# Reading an Interface: Substitutions in an Antibody Fv Against a Mitochondrial Translocase Subunit

The target is a mitochondrial import inner membrane translocase subunit from Pezizomycotina.

Target sequence: MPQHSNIENARTLIEKINEKCFEKCVPKPGTSLSSGESTCLTTCMQKYMQAWNAVSQAYISRIKSDPRGN

Starting antibody, heavy then light chain, each numbered sequentially: VH: QVQLQESGPGLVKPSETLSLTCTVSGGSMNFYLLSWIRQPPGKGLEWIGYILFGGITDYNPSLKSRVTISVDTAKNQFSLNLNSVTAADTAVYYCARRALGGVVVLDKDDEMDVWGQGTPVTVSS VL: DIVMTQSPLSLPVTPGEPASMSCRSSQSLVDSFGDTRLDWYLQKPGQSPQLLIYLASNRASGVSDRFSGSGSGTNFTLKISRVEAEDVGVYYCMQLNQVPFTFGPGTKVDIK

Modelled complex:
């Protein structure tokens, strides 16, 4: 698997979150998003971001407090 | 409409810490590249660093030992700390928010790239 | 570090006529997704930089179609099809393919 920069990794994550939220919020795509679909997508993506931030912070805290893995 | 505004002291003494805050209004910091850039008087642009969601940072190696970029999600702000400043750190400091390339922007009023107006900082005794 | 160079460094222009400037990188700016990670900015006198072109060839929202960007790999061009007085300022190219992100030295566009 090729090495990716932080930017490339972030883009990949956002694209995956976008795909999951689109599957959930826009089951029948039209020519444009309704206000309900747009709100669903925004809320869905924010929830994934909140989860990602929580996991990232827990991981960072564990590395800093683990004497073997500092 | 998204706006970015730098704030902080315009005069800093040598050896002290330069602290700047960027307030993002009318938009989100999530899923964006949040950067600090500076421009010394009469010179070009120098990238300082960025912070991404999840707390991931990258800094210019020329500044890395002295720089920290952080986020305050509750205040919708991100900040720059630059330690041990000298006259060489005198510049106009900009914050910027940029969408990651190739990523679909969901809000039709959202902009690909927004910069603050810039804040001049002088390092002088 | 990826070194960015620009030519010419000074570009006097006549309103109504076309203008062209170039940017070159010391390494390829194509990322693993196939995108060319080069942006063009205009800094008008007394203002912050504003994005004109992203990913080598895409105009930012609100940017006149008089501006076009082209190129891939290491050699890039920004064209203005018909210069207007409001186009005066310094044009920077910037690579965001490799940390540290780097700017070119700028092309200063002035009216003759």
């Amino acid at each position: 698997m090729p090495q990716h920069s932080n930017i490339e990794n972030a883009r990949t994550l956002i694209e995956k979150i976008n795909e999951k939220c689109f599957e959930k919020c826009v089951p029948k795509p039209g020519t444009s998003l309704s206000s309900g679909e747009s709100t669903c997508l925004t809320t869905c993506m924010q929830k994934y971001m909140q989860a990602w931030n929580a996991v990232s912070q827990a991981y960072i805290s564990r590395i800093k407090s683990d004497p073997r893995g500092n | 409409q998204v706006q970015l505004q730098e704030s902080g002291p315009g005069l800093v003494k040598p050896s002290e810490t330069l602290s700047l805050t960027c307030t993002v209004s009318g938009g989100s910091m999530n899923f964006y590249l949040l950067s600090w850039i500076r421009q010394p008087p009469g010179k070009g642009l120098e990238w300082i660093g960025y912070i991404l969601f999840g707390g991931i940072t990258d800094y210019n190696p020329s500044l890395k030992s002295r720089v920290t970029i952080s986020v305050d999600t509750a205040k919708n702000q991100f900040s720059l700390n630059l330690n041990s400043v000298t006259a060489a750190d005198t510049a106009v400091y900009y914050c910027a928010r940029r969408a990651l390339g190739g990523v679909v922007v969901l809000d039709k009023d959202d902009e690909m790239d927004v910069w603050g107006q810039g804040t001049p900082v002088t390092v002088s005794s | 570090d990826i070194v960015m160079t620009q030519s010419p460094l000074s570009l006097p222009v006549t309103p109504g006529e076309p203008a062209s400037m170039s940017c070159r990188s010391s390494q390829s700016l194509v990322d693993s997704f196939g995108d060319t990670r080069l942006d063009w900015y205009l800094q008008k006198p007394g203002q912050s930089p504003q994005l004109l072109i992203y990913l080598a060839s895409n105009r930012a929202s609100g940017v006149s179609d008089r501006f076009s960007g082209s190129g891939s790999g290491t050699n890039f061009t920004l064209k203005i099809s018909r210069v207007e007085a409001e186009d005066v300022g310094v044009y920077y190219c910037m690579q965001l393919n490799q940390v540290p992100f780097t700017f070119g030295p700028g092309t200063k566009v002035d009216i003759k």

All structures and binding effects described here are computed inferences; none has been measured.

## 1. Heavy Val104Arg + light Leu96Asp

Problem: Heavy Val104, in CDR-H3, only grazes target Asn18, and light Leu96, in CDR-L3, has no lasting partner on the target. What happens when both hydrophobic side chains become charged ones, arginine and aspartate?

Solution: Predicted binding is stronger, and this mutant becomes the running best. The backbone of heavy Arg104 now hydrogen-bonds to target Asn18, while light Asp96 still finds no steady contact. Elsewhere, heavy Leu52 loses its contacts with target Asn6 and Ile7. Charged side chains may simply suit these poorly packed positions better, but the pair cannot be separated.

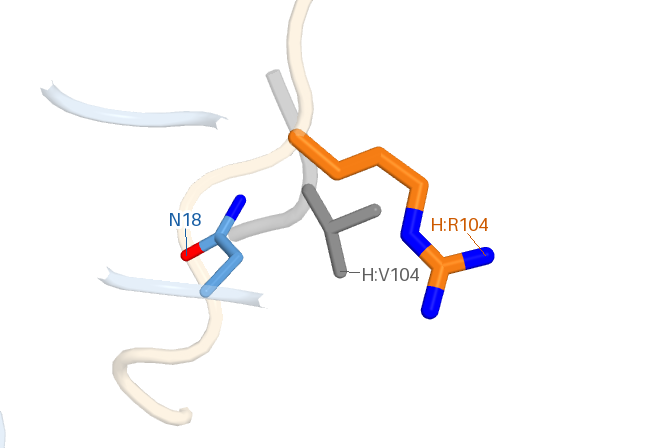
Close-up of heavy Val104Arg with target Asn18; the old side chain is gray, the new one orange and the target blue. Dashes in these pictures mark polar contacts in a single prediction; a bond that most other predictions lack is treated as absent in the text.

## 2. Heavy Thr57Gly + heavy Leu100Met

Problem: Heavy Thr57, in CDR-H2, lightly meets target Asn6. Heavy Leu100, in CDR-H3, nestles against target Ile7, Ala10 and Arg11. Does a smaller residue at 57, with a more flexible hydrophobic one at 100, change the outcome?

Solution: Predicted binding is essentially unchanged, so the running best stays. Gly57 makes a backbone hydrogen bond to target Asn6, and Met100 keeps a greasy contact with Ala10 and Ile14 while its backbone bonds to Arg11. Heavy Ile56 gains neighbors as heavy Phe53 loses some. Leucine and methionine are similar in size and polarity, which may be why little changes.

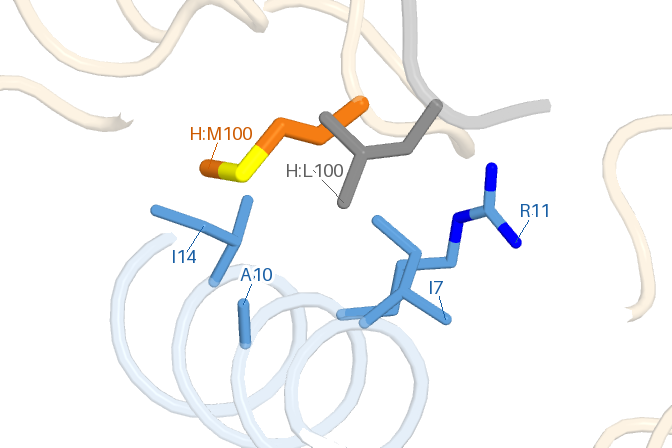
Close-up of heavy Leu100Met with target Ile7, Ala10, Arg11 and Ile14.

## 3. Light Phe33Arg

Problem: Light Phe33, in CDR-L1, lies against target Glu8 and Arg11, both charged. What does a long, positive side chain do in its place?

Solution: This mutant is predicted to bind better and becomes the running best. Arg33 forms a salt bridge with target Glu15 and also rests against it. Heavy Tyr50 gains a side-chain hydrogen bond to the backbone of target Ile7, though heavy Phe53 gives up several hydrophobic contacts. The likely reason is charge: arginine can pair with an acidic residue, and phenylalanine cannot.

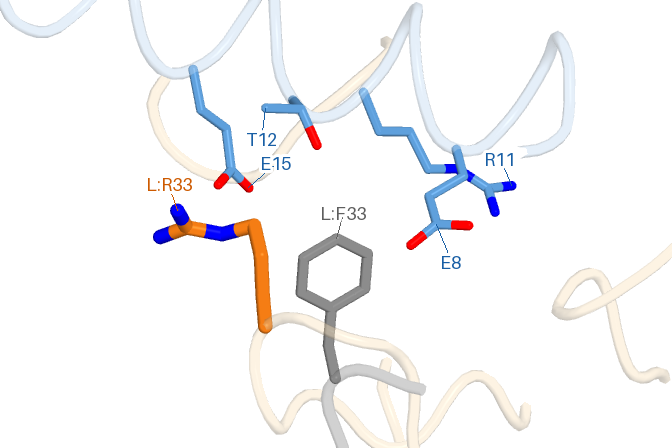
Close-up of light Phe33Arg with target Glu8, Arg11, Thr12 and Glu15.

## 4. Heavy Phe53Pro + heavy Gly102Lys

Problem: Heavy Phe53, in CDR-H2, sits against target Met49, Trp52 and Asn53, with a backbone hydrogen bond to Trp52. Heavy Gly102, in CDR-H3, has no steady contact. Can a compact proline and a new positive charge do more?

Solution: The two substitutions together are predicted to strengthen binding, and this mutant is the new running best. Pro53 keeps Met49, Trp52 and the backbone bond. Lys102 reaches target Glu15, which it contacts through both a backbone hydrogen bond and packing. A positive residue beside an acidic one is a plausible source of the gain, but proline's share is unknown.

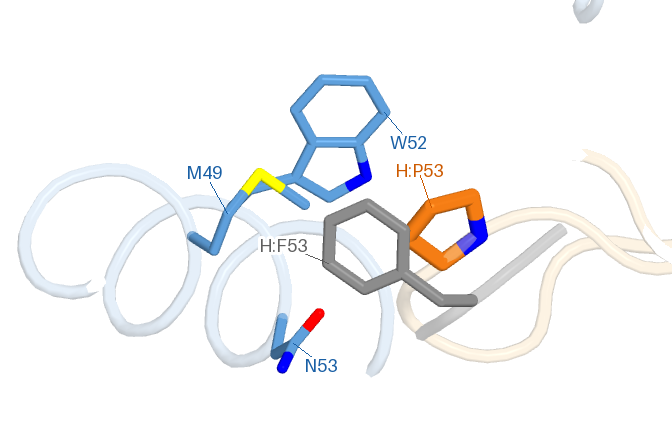
Close-up of heavy Phe53Pro with target Met49, Trp52 and Asn53.

## 5. Light Arg33Phe

Problem: Light Arg33 holds its salt bridge with target Glu15. Does that arginine still matter now that heavy Lys102 also contacts Glu15?

Solution: Predicted binding is weaker, and the running best stays. Phe33 settles against target Glu8, Arg11 and Thr12, but the salt bridge is gone, and heavy Lys102 loses its packing on Glu15 too. Since this is the only substitution, the result supports the inference that a positive charge suits this position.

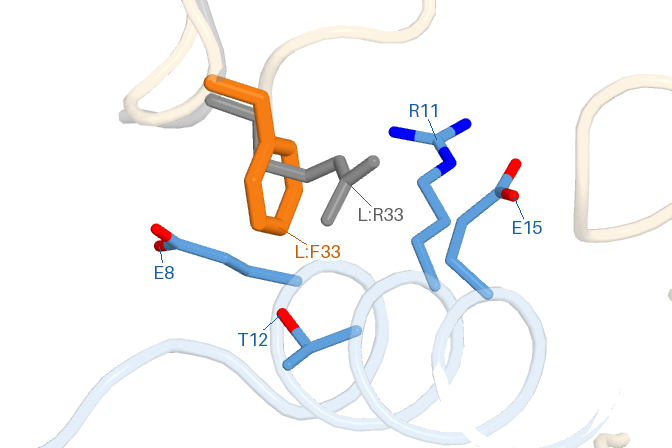
Close-up of light Arg33Phe with target Glu8, Arg11, Thr12 and Glu15.

## 6. Heavy Gly54Thr + heavy Gly55Glu

Problem: In CDR-H2, the backbone of heavy Gly54 hydrogen-bonds to target Asn53 and Gln57, while neighboring Gly55 makes only slight contact with Gln57 and Ile60. Can this glycine pair carry side chains?

Solution: This mutant is predicted to bind worse and is set aside. Thr54 gains contact with target Trp52 and Ser56 but keeps only the backbone bond to Gln57. Glu55 touches no more than glycine did, and heavy Pro53 loses its backbone bond to Trp52. Added bulk may disturb a close backbone approach, though the two substitutions are not separated.

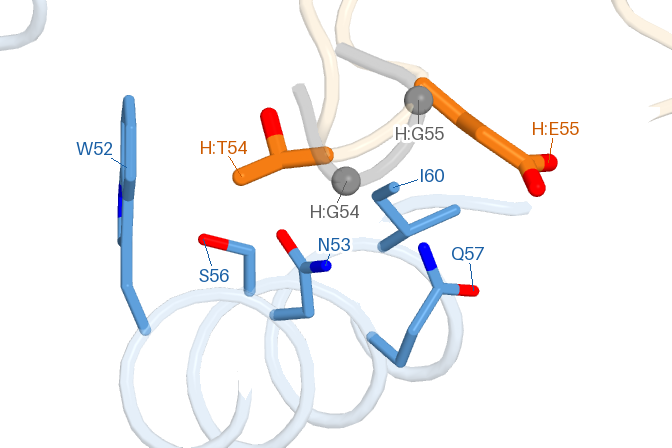
Close-up of heavy Gly54Thr and Gly55Glu with target Trp52, Asn53, Ser56, Gln57 and Ile60.

## 7. Heavy Gly101Tyr + light Ser32Leu

Problem: Heavy Gly101, in CDR-H3, makes slight contact with target Ile14 and Glu15. Light Ser32, in CDR-L1, hydrogen-bonds to target Glu8 through both backbone and side chain. What if both become large and more hydrophobic?

Solution: The pair is predicted to weaken binding. Tyr101 does cover target Ile14 and Glu15, but Leu32 turns to target Gln3 and both bonds to Glu8 disappear. Leucine's side chain cannot hydrogen-bond, which probably costs something here; how much belongs to Tyr101 is unclear.

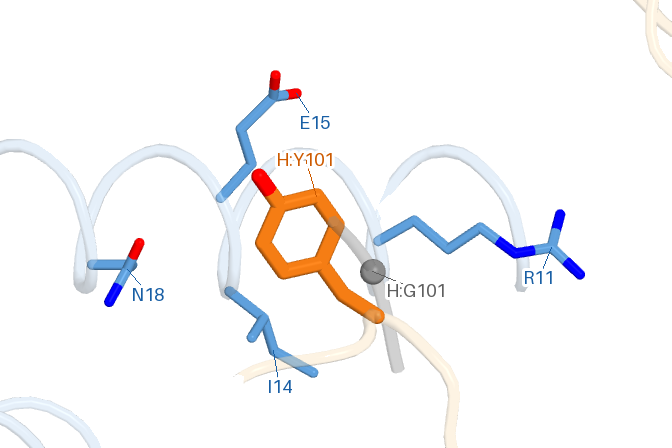
Close-up of heavy Gly101Tyr with target Arg11, Ile14, Glu15 and Asn18.

## 8. Heavy Thr57Leu + light Arg37Asn

Problem: Heavy Thr57 lies at the edge of target Asn6. Light Arg37, in CDR-L1, lies against target Arg11 despite the matching charge. Does removing that apparent repulsion, along with a greasier residue at 57, help?

Solution: Predicted binding is weaker, not stronger. Asn37 keeps only a light contact with Arg11, and Leu57 meets Asn6 no more closely than threonine did. The lost contact from the longer arginine may outweigh any relief of like charges, but the leucine could also contribute.

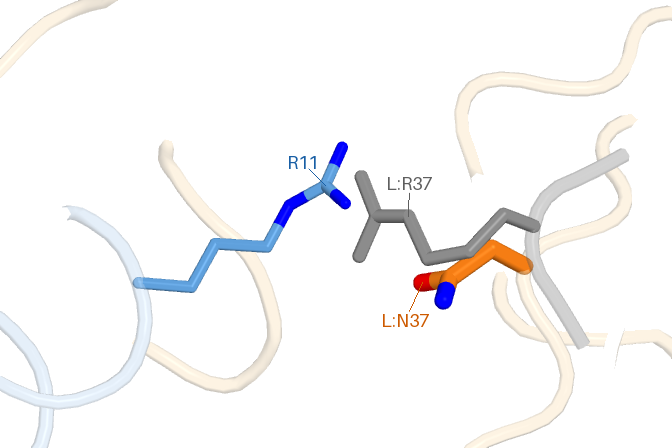
Close-up of light Arg37Asn with target Arg11.

## 9. Heavy Gly101Leu

Problem: Heavy Gly101 has no side chain to offer target Ile14 and Glu15, which it only skims. Would leucine, tested alone, fill the space usefully?

Solution: This mutant is predicted to bind much worse. Leu101 does gain contact with target Ile14, Glu15 and Asn18. However, heavy Lys102 loses both its contacts with Glu15, and heavy Leu100 drops away from target Ala10. The likely reason is size: the new side chain appears to displace more valuable neighbors.

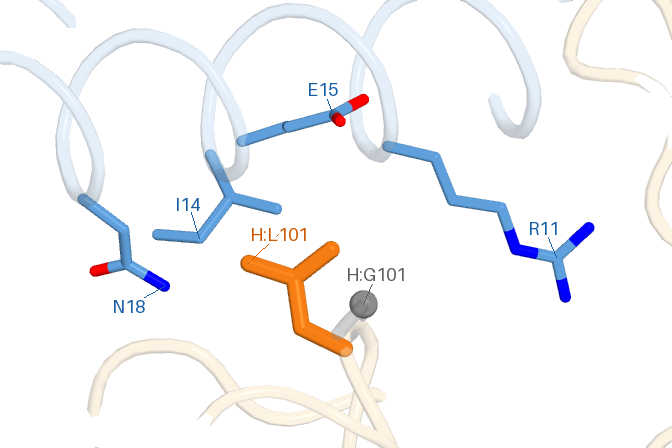
Close-up of heavy Gly101Leu with target Arg11, Ile14, Glu15 and Asn18.

## 10. Heavy Gly54Gln + heavy Arg104Trp

Problem: Heavy Gly54 still makes its two backbone hydrogen bonds, to target Asn53 and Gln57. Heavy Arg104 now lies along target Phe22 and Leu33. Can a polar side chain at 54 and an aromatic one at 104 improve on them?

Solution: Both together are predicted to weaken binding. Gln54 contacts target Trp52 and Ser56 but loses the bond to Asn53, and Trp104 has no steady target contact at all. Heavy Phe31 also leaves target Ile14. The lost contacts fit the result, without showing which substitution matters more.

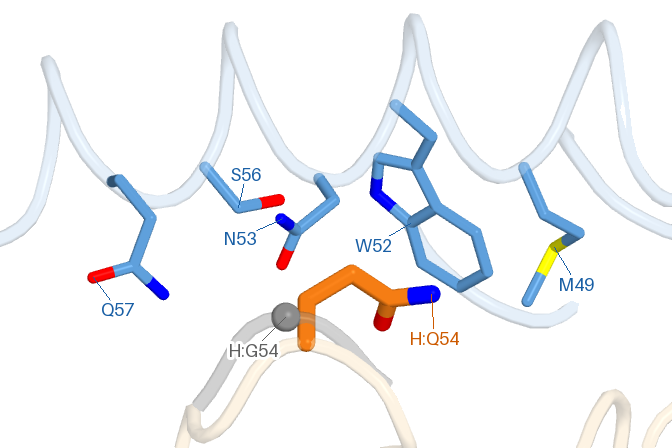
Close-up of heavy Gly54Gln with target Met49, Trp52, Asn53, Ser56 and Gln57.

## 11. Heavy Tyr50Phe + heavy Gly55Ser

Problem: Heavy Tyr50, in CDR-H2, lies against target Ile7 and hydrogen-bonds to its backbone through the side chain. Heavy Gly55 just reaches target Gln57 and Ile60. Is the tyrosine's hydroxyl needed?

Solution: The mutant is predicted to bind worse. Phe50 keeps the hydrophobic contact with Ile7 but loses the hydrogen bond, while Ser55 contacts the target as lightly as glycine did. The missing hydroxyl is the likelier cause, though serine's effect is not isolated.

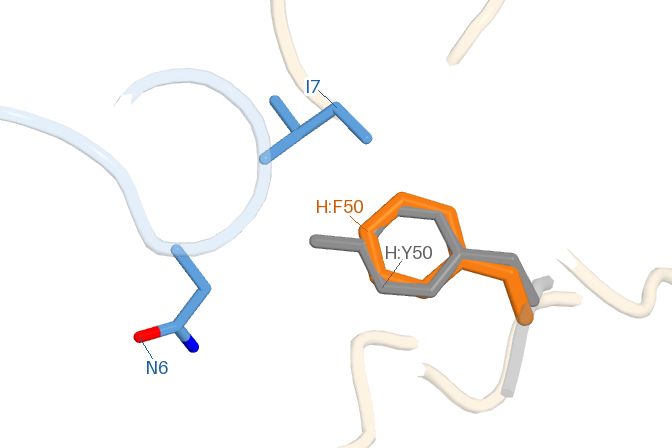
Close-up of heavy Tyr50Phe with target Asn6 and Ile7.

## 12. Light Arg33Phe + light Asp96Leu

Problem: Light Arg33 pairs with target Glu15. Light Asp96, in the running best, forms a salt bridge and a backbone hydrogen bond with target Arg11. What if both charges give way to hydrophobic residues?

Solution: Predicted binding is weaker. Phe33 falls back on target Glu8, Arg11 and Thr12, and Leu96 only brushes Ile7. Two salt bridges vanish, a reasonable explanation for the drop, although heavy Leu33 also loses Ile7.

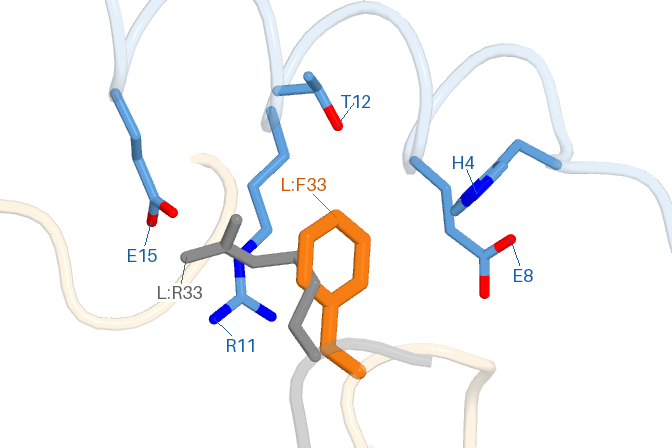
Close-up of light Arg33Phe with target His4, Glu8, Arg11, Thr12 and Glu15.

## 13. Heavy Arg104Val + light Asp96Leu

Problem: Heavy Arg104 rests on target Phe22 and Leu33, and light Asp96 pairs with target Arg11. Do these two charged residues still earn their place when both return to the starting residues?

Solution: Predicted binding is much weaker. Val104 regains a backbone hydrogen bond to target Asn18 and keeps Phe22, but Leu33 is lost, and Leu96 has no steady contact. Losing the salt bridge to Arg11 is a likely factor, with the shares of the two substitutions unresolved.

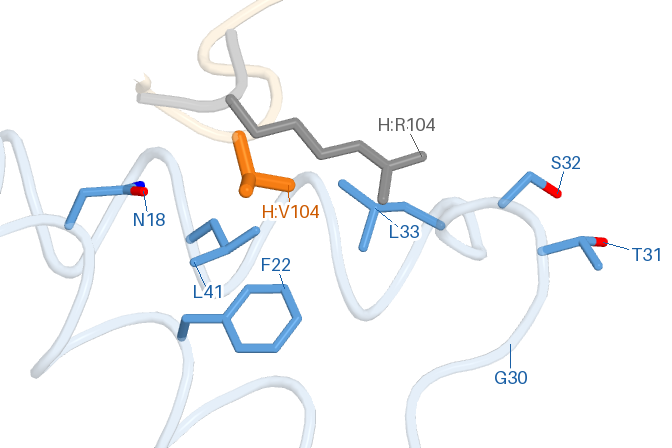
Close-up of heavy Arg104Val with target Asn18, Phe22, Gly30, Thr31, Ser32, Leu33 and Leu41.

## 14. Heavy Gly54Gln + light Asp31Arg

Problem: Light Asp31, in CDR-L1, sits lightly beside target Glu8, which shares its charge. Heavy Gly54 keeps its backbone bonds to target Asn53 and Gln57. Does reversing the charge at 31 pay off alongside glutamine at 54?

Solution: This mutant is predicted to bind worse, despite attractive new contacts. Arg31 forms salt bridges with target Glu8 and Glu15 and a hydrogen bond to Thr12; Gln54 bonds to Asn53 and, through its backbone, to Gln57. Yet heavy Leu52 loses Asn6 and Ala10, and heavy Pro53 loses Met49. That lost packing may explain the result, but the contacts do not settle it.

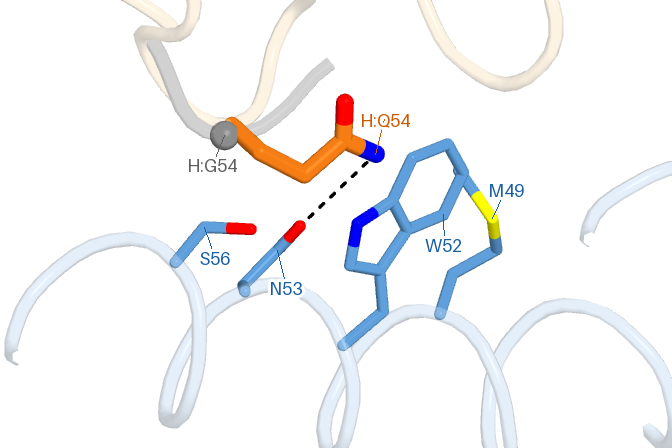
Close-up of heavy Gly54Gln with target Met49, Trp52, Asn53 and Ser56.

## 15. Heavy Leu52Tyr + heavy Lys102Ile

Problem: Heavy Leu52, in CDR-H2, fits against target Asn6 and Ala10. Heavy Lys102 contacts target Glu15 with backbone and side chain. Can a larger aromatic residue and a neutral hydrophobic one replace them?

Solution: Predicted binding is much weaker, and the whole antibody shifts on the target. Tyr52 hydrogen-bonds to the backbone of Asn6 and meets Ala10 and Trp52; Ile102 keeps only the backbone bond to Glu15. Tyrosine's extra size may force the shift, but loss of the lysine charge is an equally open explanation.

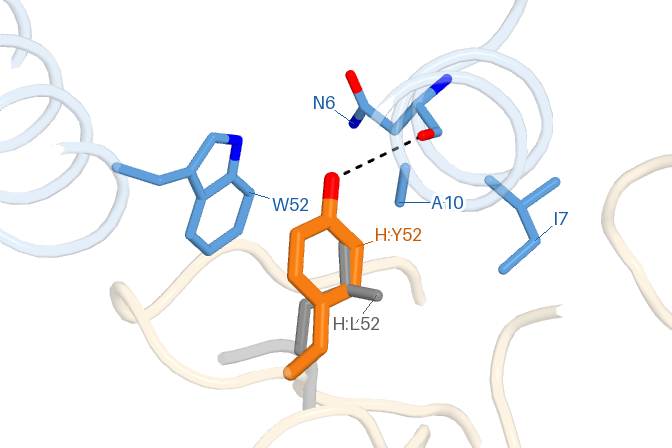
Close-up of heavy Leu52Tyr with target Asn6, Ile7, Ala10 and Trp52.

## 16. Heavy Gly101Arg

Problem: Heavy Gly101 lies close to target Glu15. Could an arginine here, as the sole substitution, exploit that negative charge?

Solution: It is predicted to weaken binding. Arg101 does form a salt bridge with Glu15, but heavy Lys102 loses both its contacts with the same residue, and heavy Pro53 loses its backbone bond to target Trp52. The new charge seems to replace an existing partner rather than add one.

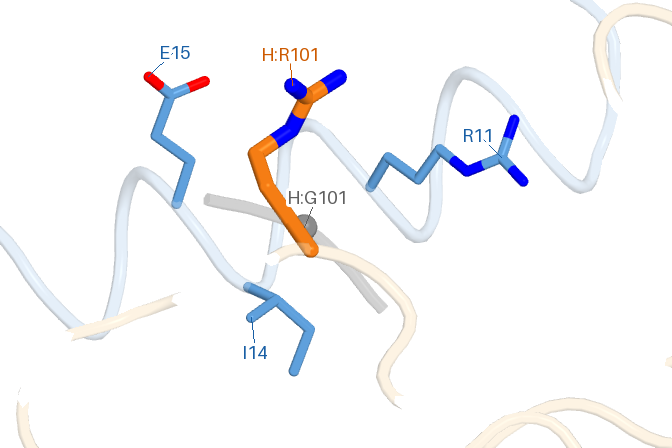
Close-up of heavy Gly101Arg with target Arg11, Ile14 and Glu15.

## 17. Heavy Gly54Pro + light Arg33Gln

Problem: Heavy Gly54 bonds through its backbone to target Asn53 and Gln57, and light Arg33 pairs with target Glu15. Can a rigid residue at 54 and a neutral polar one at 33 stand in?

Solution: Predicted binding is much weaker, and the running best stays. Pro54 makes only slight contacts and neither hydrogen bond; Gln33 merely skims Thr12 and Glu15. Glutamine has no charge to form a salt bridge, which probably contributes, but proline's part cannot be separated.

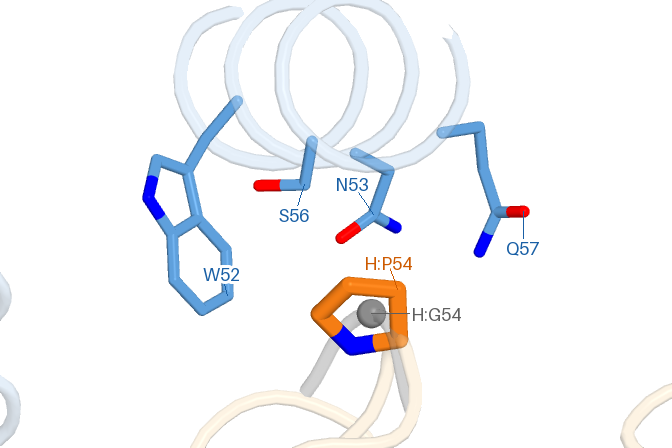
Close-up of heavy Gly54Pro with target Trp52, Asn53, Ser56 and Gln57.

## The Best Design

The best design is the mutant from section 4. It carries heavy Phe53Pro, Gly102Lys and Val104Arg with light Phe33Arg and Leu96Asp, and is predicted to bind much better than the starting antibody.

Final sequence: VH: QVQLQESGPGLVKPSETLSLTCTVSGGSMNFYLLSWIRQPPGKGLEWIGYILPGGITDYNPSLKSRVTISVDTAKNQFSLNLNSVTAADTAVYYCARRALGKVRVLDKDDEMDVWGQGTPVTVSS VL: DIVMTQSPLSLPVTPGEPASMSCRSSQSLVDSRGDTRLDWYLQKPGQSPQLLIYLASNRASGVSDRFSGSGSGTNFTLKISRVEAEDVGVYYCMQDNQVPFTFGPGTKVDIK

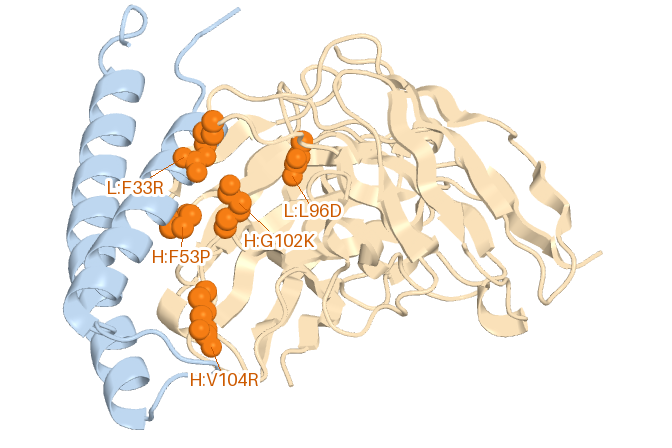
The whole final complex, target pale blue and binder pale orange, with side chains that differ from the start as orange spheres.

## What This Target Wants from a Binder

The predictions favor a hydrophobic core edged with well-placed charges. On the heavy chain, Phe31, Leu33, Leu52 and Leu100 cover target residues such as Ile7, Ala10, Ile14 and Met49. Methionine is tolerated at 100; 31 and 33 are untested. Tyrosine looks preferable to phenylalanine at heavy 50, where it can both pack and hydrogen-bond.

Around that core, the clearest lesson is light 33: arginine, facing target Glu15, beats phenylalanine in single substitutions both ways. Light Asp96 opposite target Arg11, heavy Lys102 near Glu15 and heavy Arg104 by Phe22 and Leu33 also look favorable, but they were tested only in combinations. The same doubt applies to light Ser32, which bonds to target Glu8.

Keep glycine at heavy 101: leucine and arginine each weaken predicted binding alone. Glycine at heavy 54 also seems best, since threonine, glutamine and proline all accompany losses, though never alone. Above all, avoid judging a substitution by its new contacts only; several here gain a contact or salt bridge while neighboring residues lose theirs.